Biochemist: The target is a ubiquitin-like domain-containing protein from Galdieria: MEGLKTEPSTAMSSSLEPNEESKLQITVRDGEGGQMTFRVKKSTKMRKLMSNYCEKQGVAYGTYRFTLDGKRINENDTAETLQMEDGDCIDAFLYQQGGGSRAFGYKSE

The starting binder is a nanobody: QVQLVESGGGVVQAGGSLRLSCAASGSISNIKQHAWYRQAPGNVRRLVAAIDSDDDIENYEDSVRGRFTISRDNAENTVSLQMNSLKPEDTAIYYCNVVFTGRGSPRPENSWGQGTQVTVSS

In silico complex, binder last:
Amino acid sequence: MEGLKTEPSTAMSSSLEPNEESKLQITVRDGEGGQMTFRVKKSTKMRKLMSNYCEKQGVAYGTYRFTLDGKRINENDTAETLQMEDGDCIDAFLYQQGGGSRAFGYKSE
Amino acid sequence: QVQLVESGGGVVQAGGSLRLSCAASGSISNIKQHAWYRQAPGNVRRLVAAIDSDDDIENYEDSVRGRFTISRDNAENTVSLQMNSLKPEDTAIYYCNVVFTGRGSPRPENSWGQGTQVTVSS
């Protein structure tokens, strides 16, 4: 067997457009000091990010409202249409106290 | 049924790096997410990083942001966690997790590995 040289796994340097494959780092903050960081494609619908956040928090979709710089984020928005940049932060607010189930743990529910 | 085997844990000095790997085998269908969790002594198991199979959305706990990178290798049917700039507070048992759906059921199910110890010394 020939000696394996680990080639850089940078396929993006060889064939693909950065905007179509590049991911942005987006941080979601709650008002209690919690943060969760995502890396998503610019074309990903914000519904998917918001749903993923709710799932990780163990609550129903719709329990949080999400804003970028105070402007509400809607389901069909994308990082591209919101003109987000790498490292941008989204704020998550509970729109009602105790709304939805808060299940903390290692299982998806 | 999915079986998960973690590897790559060990003892490392602060500032060092480790790469964890998780090999999945068994009846693997409709995988929705691969994830790494960790559990420090006296604490609950917490999410460290996850990658969703659909859009490859990566998700990171804040304390590891910028230091850890999760990736999938479809050719090897493995998921990895590259851990850089390790700190003593990263000391924990790290668990591999897969979320998937089974035949005839829309509800997600989980499979867990046995865990691999990571110890970061001062």
């Amino acid at each position: 067997m020939e000696g394996l040289k680990t080639e850089p796994s940078t396929a993006m340097s060889s064939s693909l457009e950065p905007n179509e494959e590049s991911k942005l780092q987006i941080t979601v903050r709650d008002g209690e000091g919690g943060q969760m960081t995502f890396r998503v494609k610019k074309s990903t619908k914000m519904r998917k990010l918001m749903s993923n956040y709710c799932e990780k928090q163990g609550v129903a979709y719709g329990t949080y409202r999400f804003t970028l710089d105070g402007k509400r984020i809607n389901e069909n928005d994308t990082a591209e249409t919101l003109q987000m940049e790498d490292g941008d932060c989204i704020d998550a607010f509970l729109y009602q106290q105790g709304g939805g189930s808060r299940a903390f743990g290692y299982k998806s529910e | 049924q999915v079986q998960l085997v973690e590897s790559g844990g060990g003892v490392v000095q602060a500032g060092g790096s480790l790469r964890l790997s998780c090999a999945a085998s068994g009846s693997i269908s409709n995988i929705k997410q691969h994830a790494w969790y960790r559990q420090a002594p006296g604490n609950v198991r917490r999410l460290v990083a996850a990658i969703d199979s659909d859009d490859d959305i990566e998700n990171y706990e804040d304390s590891v942001r910028g230091r850890f990178t999760i990736s999938r290798d479809n050719a090897e049917n493995t998921v990895s966690l590259q851990m850089n700039s390790l700190k003593p507070e990263d000391t924990a048992i790290y668990y591999c997790n897969v979320v998937f759906t089974g035949r005839g059921s829309p509800r997600p199910e989980n499979s867990w590995g046995q865990g691999t110890q990571v110890t970061v010394s001062s």

Where do they meet?

Structural biologist: All structures and binding effects here are computed rather than measured. Numbering runs sequentially along each chain, without an antibody scheme. The binder's E58 and Y60 pair backbone to backbone with a target strand at R39 and T37. Acidic CDR2 side chains meet target K23, R39 and K48, while binder I57 rests against target V40, T44 and K48.

Biochemist: True or false: D52F/D55K/N59Y would outperform the starting design, our first reference.

Structural biologist: False, it is predicted to do far worse. In the reference, binder D52 hydrogen-bonds to target N52, D55 forms a salt bridge with target K48, and N59 lies against target M36 and F38. The candidate has no reliable placement. Added bulk or charge repulsion could be responsible, but the mutations aren't separated.

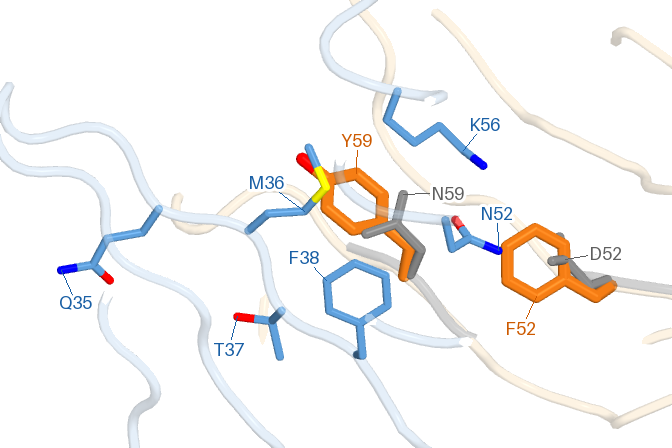
N59Y and D52F are overlaid on the earlier pose near target M36, F38 and N52, with old side chains gray, new ones orange and target residues blue. Each close-up shows one of several predicted models, with close polar atoms joined by dashes; some don't hold up in repeat predictions, and the text doesn't count them.

Biochemist: If we swap in E58A, does the binder hold on any differently?

Structural biologist: Yes, its predicted hold is far weaker. The glutamate bridges target K23 and R39, and with alanine no convincing complex emerges. Alanine can still make backbone hydrogen bonds, so the missing side chain probably explains it.

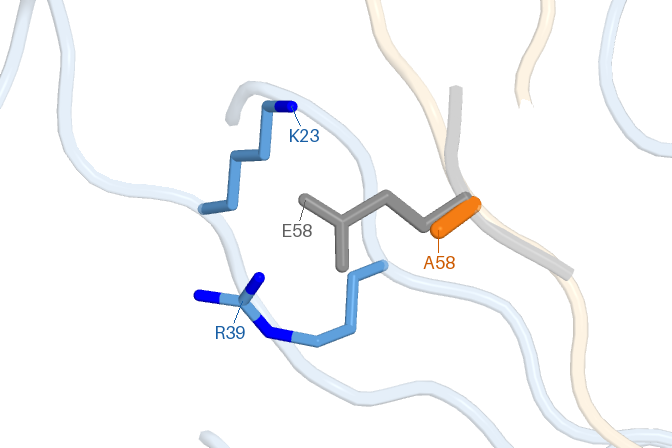
E58A is overlaid on the earlier pose beside target K23 and R39.

Biochemist: What consequence does Q33L have for binding?

Structural biologist: Predicted binding becomes much weaker. This CDR1 glutamine only grazes target K56, yet leucine leaves the binder's placement uncertain. A nonpolar group may be a poor neighbor for that lysine's charge.

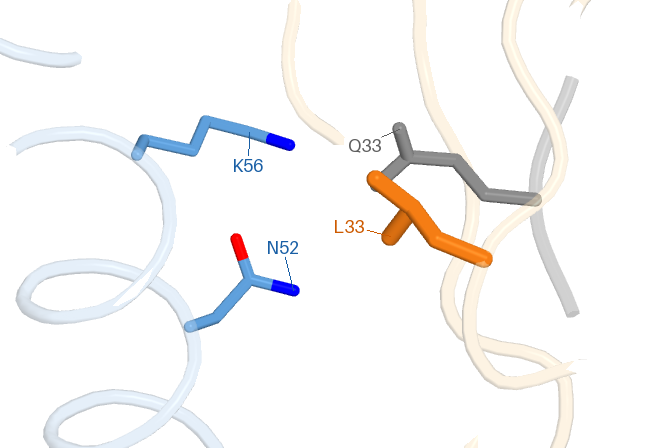
Q33L is shown near target N52 and K56.

Biochemist: True or false: N110R would outperform the reference.

Structural biologist: True, it is predicted to bind better and becomes the reference. Neither side chain at this CDR3 position keeps a steady contact with the target, so the contacts don't explain the gain.

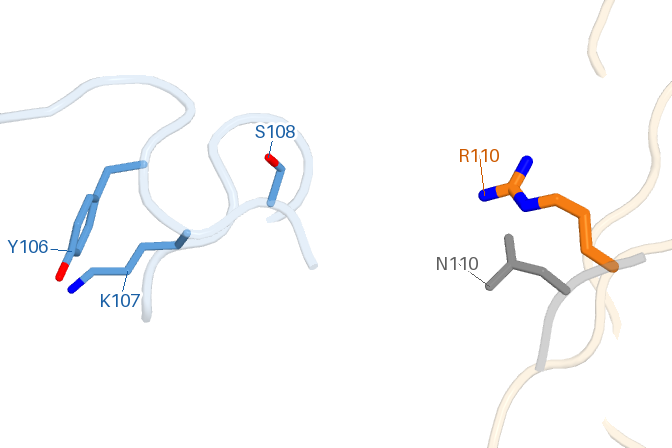
N110R is shown with target Y106, K107 and S108.

Biochemist: Does swapping in D54R/D55E/I57A change the hold?

Structural biologist: Yes, the modelled hold weakens greatly. Both aspartates pair with target K48, and the isoleucine sits against target V40, T44 and K48. The candidate finds no dependable binding mode. Arginine may repel the lysine and alanine may leave a cavity, though no single mutation can be blamed.

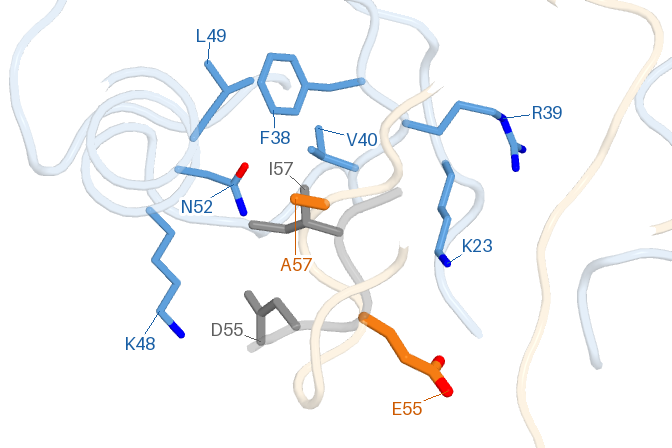
I57A and D55E are overlaid on the earlier pose near target K23, V40 and K48.

Biochemist: What does R103P do to binding?

Structural biologist: Predicted binding is about the same, so the reference stays. This CDR3 position has no lasting target contact as either arginine or proline.

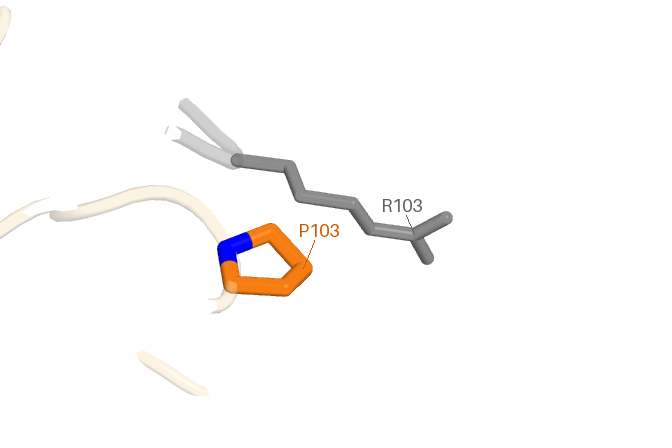
R103P is shown with no target residue close enough to draw.

Biochemist: True or false: Q33E would beat the reference.

Structural biologist: True, predicted binding improves, and the mutation is carried forward. Glutamate is similar in size to glutamine, but its charge turns a glancing contact with target K56 into a salt bridge. CDR2 adjusts too: binder D52 trades its hydrogen bond to target N52 for a bridge to K48, while binder D55 leaves target T44 and K48 and bonds through its backbone to K23.

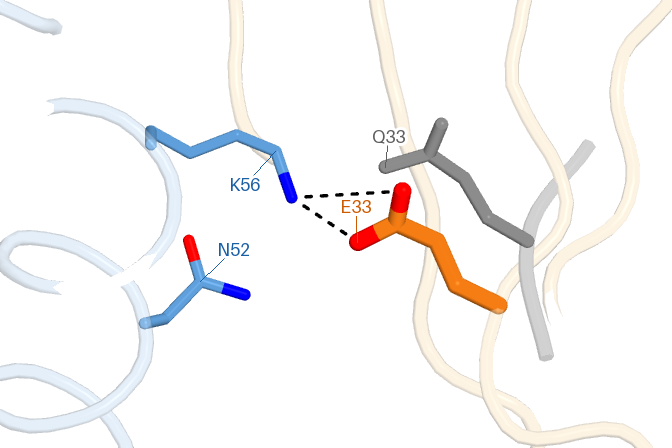
Q33E is shown beside target N52 and K56.

Biochemist: If we put in E33Y, is the hold any different?

Structural biologist: Yes, it is expected to be far weaker. Tyrosine gives up the bridge to target K56 and merely brushes target E55. Binder L47 also loses target K56, and binder D52 loses target K48. Together with the leucine result, this suggests that position 33 benefits from negative charge more than hydrophobic bulk.

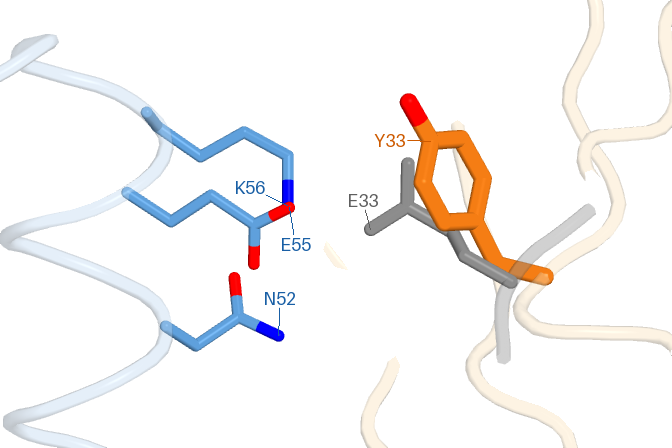
E33Y is shown with target N52, E55 and K56.

Biochemist: What is the consequence of D56V?

Structural biologist: Computed binding drops sharply. In the current reference, this aspartate bridges target K41 and K48 and shares a backbone hydrogen bond with K41. With valine, the binder can't be placed reliably. Losing a charge between two lysines is a likely cause.

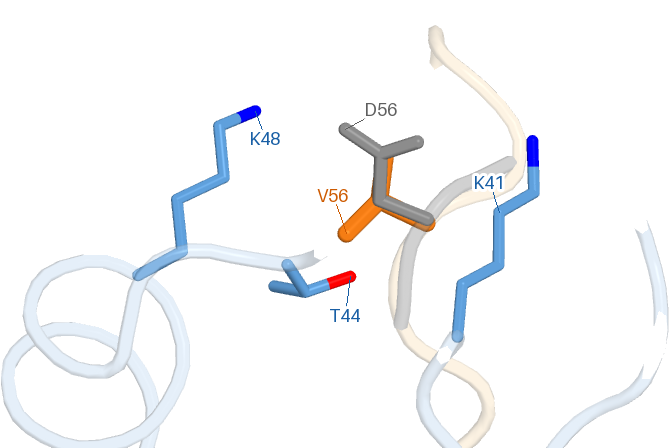
D56V is shown near target K41, T44 and K48.

Biochemist: True or false: N59F would outperform the reference.

Structural biologist: True, by a large predicted margin, and it becomes the reference. Both side chains lie against target M36, F38 and K56. The ring probably suits those same neighbors better, offering a broad nonpolar face to a methionine, another ring and a lysine's hydrocarbon stem.

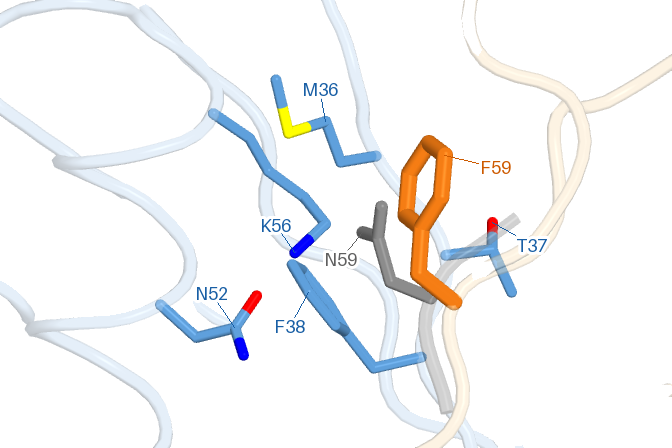
N59F is shown with target M36, F38 and K56.

Biochemist: With N30R/D55G/V99A, does the binder hold on differently?

Structural biologist: Yes, it is predicted to hold on better, and all three mutations are kept. Glycine retains the backbone hydrogen bond to target K23 but drops the aspartate's salt bridge to it and the bond to target K41. Binder positions 30 and 99 make no consistent contact before or after. Elsewhere, target E55 gains a salt bridge from binder K32 and packing from binder P108. The credit belongs to the combination.

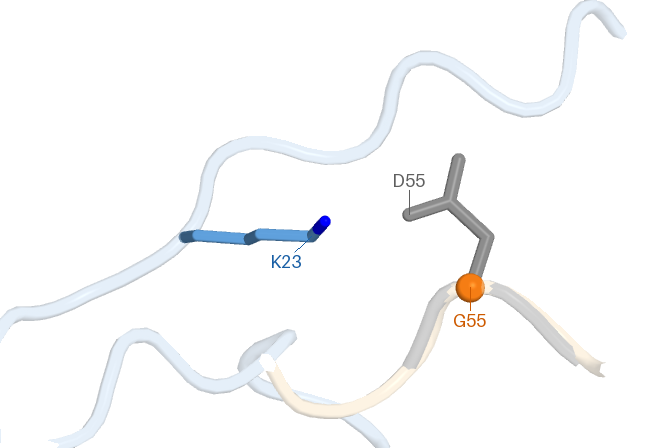
D55G is shown beside target K23.

Biochemist: What effect does R107I have?

Structural biologist: Essentially none on predicted binding, so the reference keeps its arginine. Neither residue engages the target steadily from this part of CDR3.

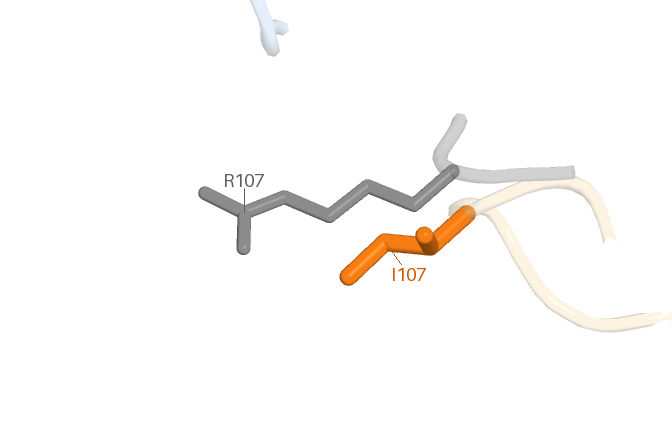
R107I is shown without any target residue in drawing range.

Biochemist: True or false: D54N/D56E/F59W would bind better than the reference.

Structural biologist: False, it is predicted to fall far short. Asparagine loses the bridge to target K48. The longer glutamate still bridges target K48 but no longer K41, and binder I57 loses target T44. Tryptophan keeps the phenylalanine's neighbors. The lost charge pairs are plausible causes, though the larger ring may contribute.

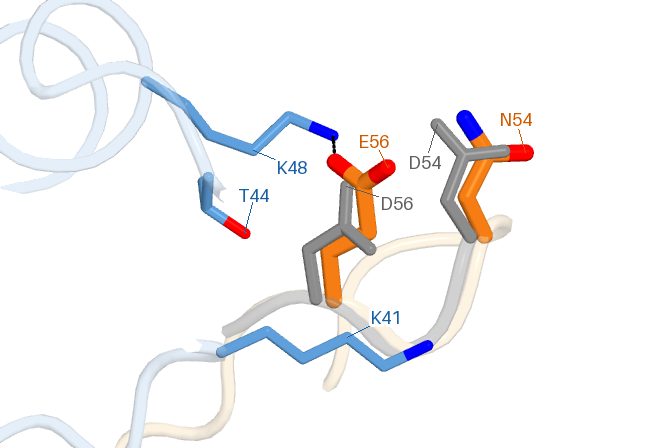
D56E and D54N are shown with target K41, T44 and K48.

Biochemist: If we swap in I57F, does the grip change?

Structural biologist: Yes, the modelled grip is much weaker. Isoleucine now nestles among target F38, V40, T44, K48, L49 and N52, between strand and helix. Phenylalanine reaches all but T44, so I suspect shape: a large, flat ring may fit poorly where a branched chain fits well.

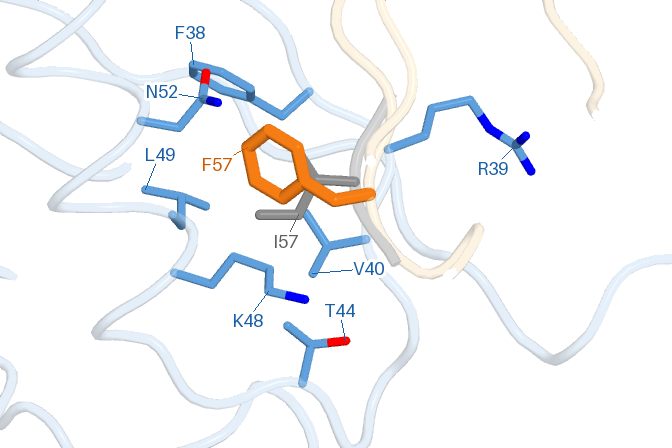
I57F is shown among target F38, V40, T44, K48, L49 and N52.

Biochemist: What does H34Y/S53G/F59N mean for binding?

Structural biologist: Predicted binding becomes far weaker. Binder positions 34 and 53 have no regular target contact either way. Asparagine keeps target M36 and F38 and hydrogen-bonds to the T37 backbone, but loses K56. Binder R65 gains a hydrogen bond to target T37, while binder K32 and P108 let go of target E55. Removing the ring probably hurts, given what N59F does alone, but the other mutations may share the blame.

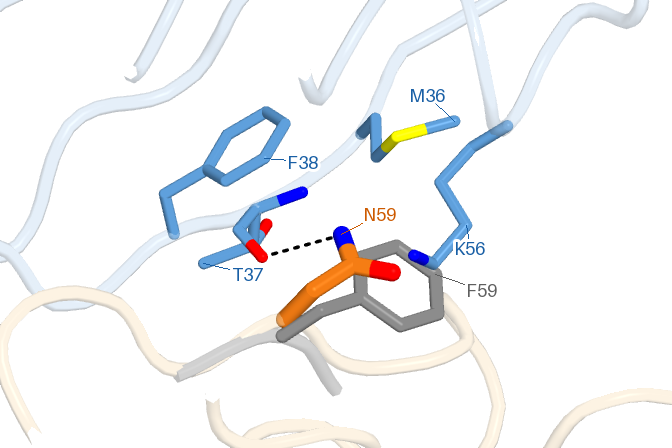
F59N is shown near target M36, T37, F38 and K56.

Biochemist: True or false: D56W would outperform the reference.

Structural biologist: False, it is expected to bind far worse. Tryptophan keeps the backbone bond and lies against target K41, T44 and K48, but both salt bridges vanish, and binder I57 loses target T44. As with valine, nonpolar surface seems no substitute for the charge.

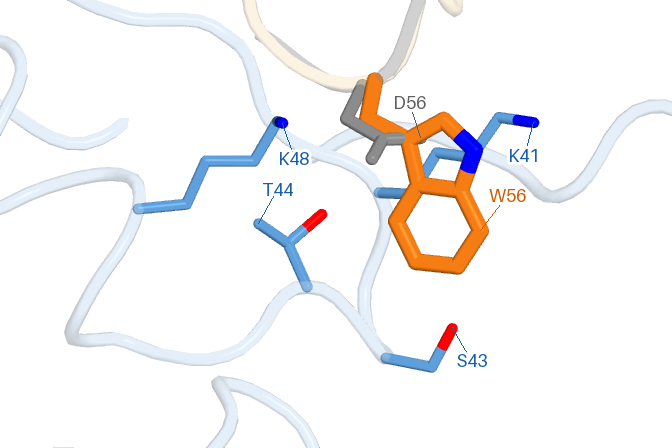
D56W is shown with target K41, S43, T44 and K48.

Biochemist: Which candidate is best overall?

Structural biologist: The one carrying N30R/Q33E/D55G/N59F/V99A/N110R, which has a confidently modelled interface and far better predicted binding than the start: QVQLVESGGGVVQAGGSLRLSCAASGSISRIKEHAWYRQAPGNVRRLVAAIDSDGDIEFYEDSVRGRFTISRDNAENTVSLQMNSLKPEDTAIYYCNVAFTGRGSPRPERSWGQGTQVTVSS

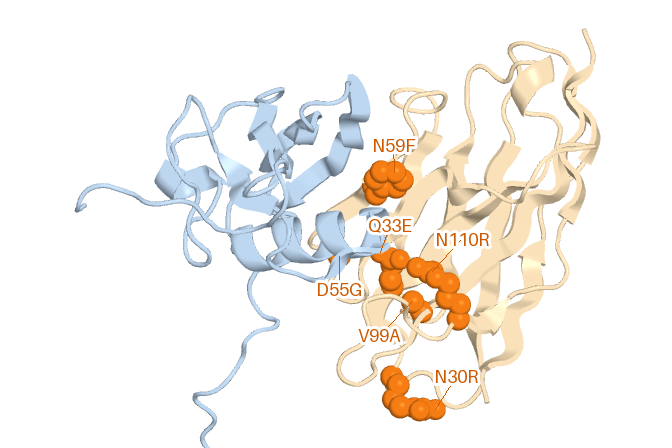
The final complex has the target pale blue, the binder pale orange and side chains that differ from the start as orange spheres.

Biochemist: So what does this target want from a binder?

Structural biologist: The predictions favor a fitted hydrophobic center surrounded by acids. Binder position 57 suits isoleucine, between the target's strand and helix, and 59 suits phenylalanine, against target M36 and F38. Binder E58 and Y60 supply the backbone pairing.

Around them, the favored design has glutamate at 33 for target K56, aspartate at 56 for target K41 and K48, and glutamate at 58 for target K23 and R39. Binder D52 and D54 also bridge target K48, though neither is changed alone. Not every acid is needed, since binder position 55 accepts glycine in combination, and the CDR3 mutations at 103 and 107 matter little.

The predictions argue against leucine or tyrosine at binder position 33, hydrophobic replacements at 56, phenylalanine at 57 and trimming 58 to alanine.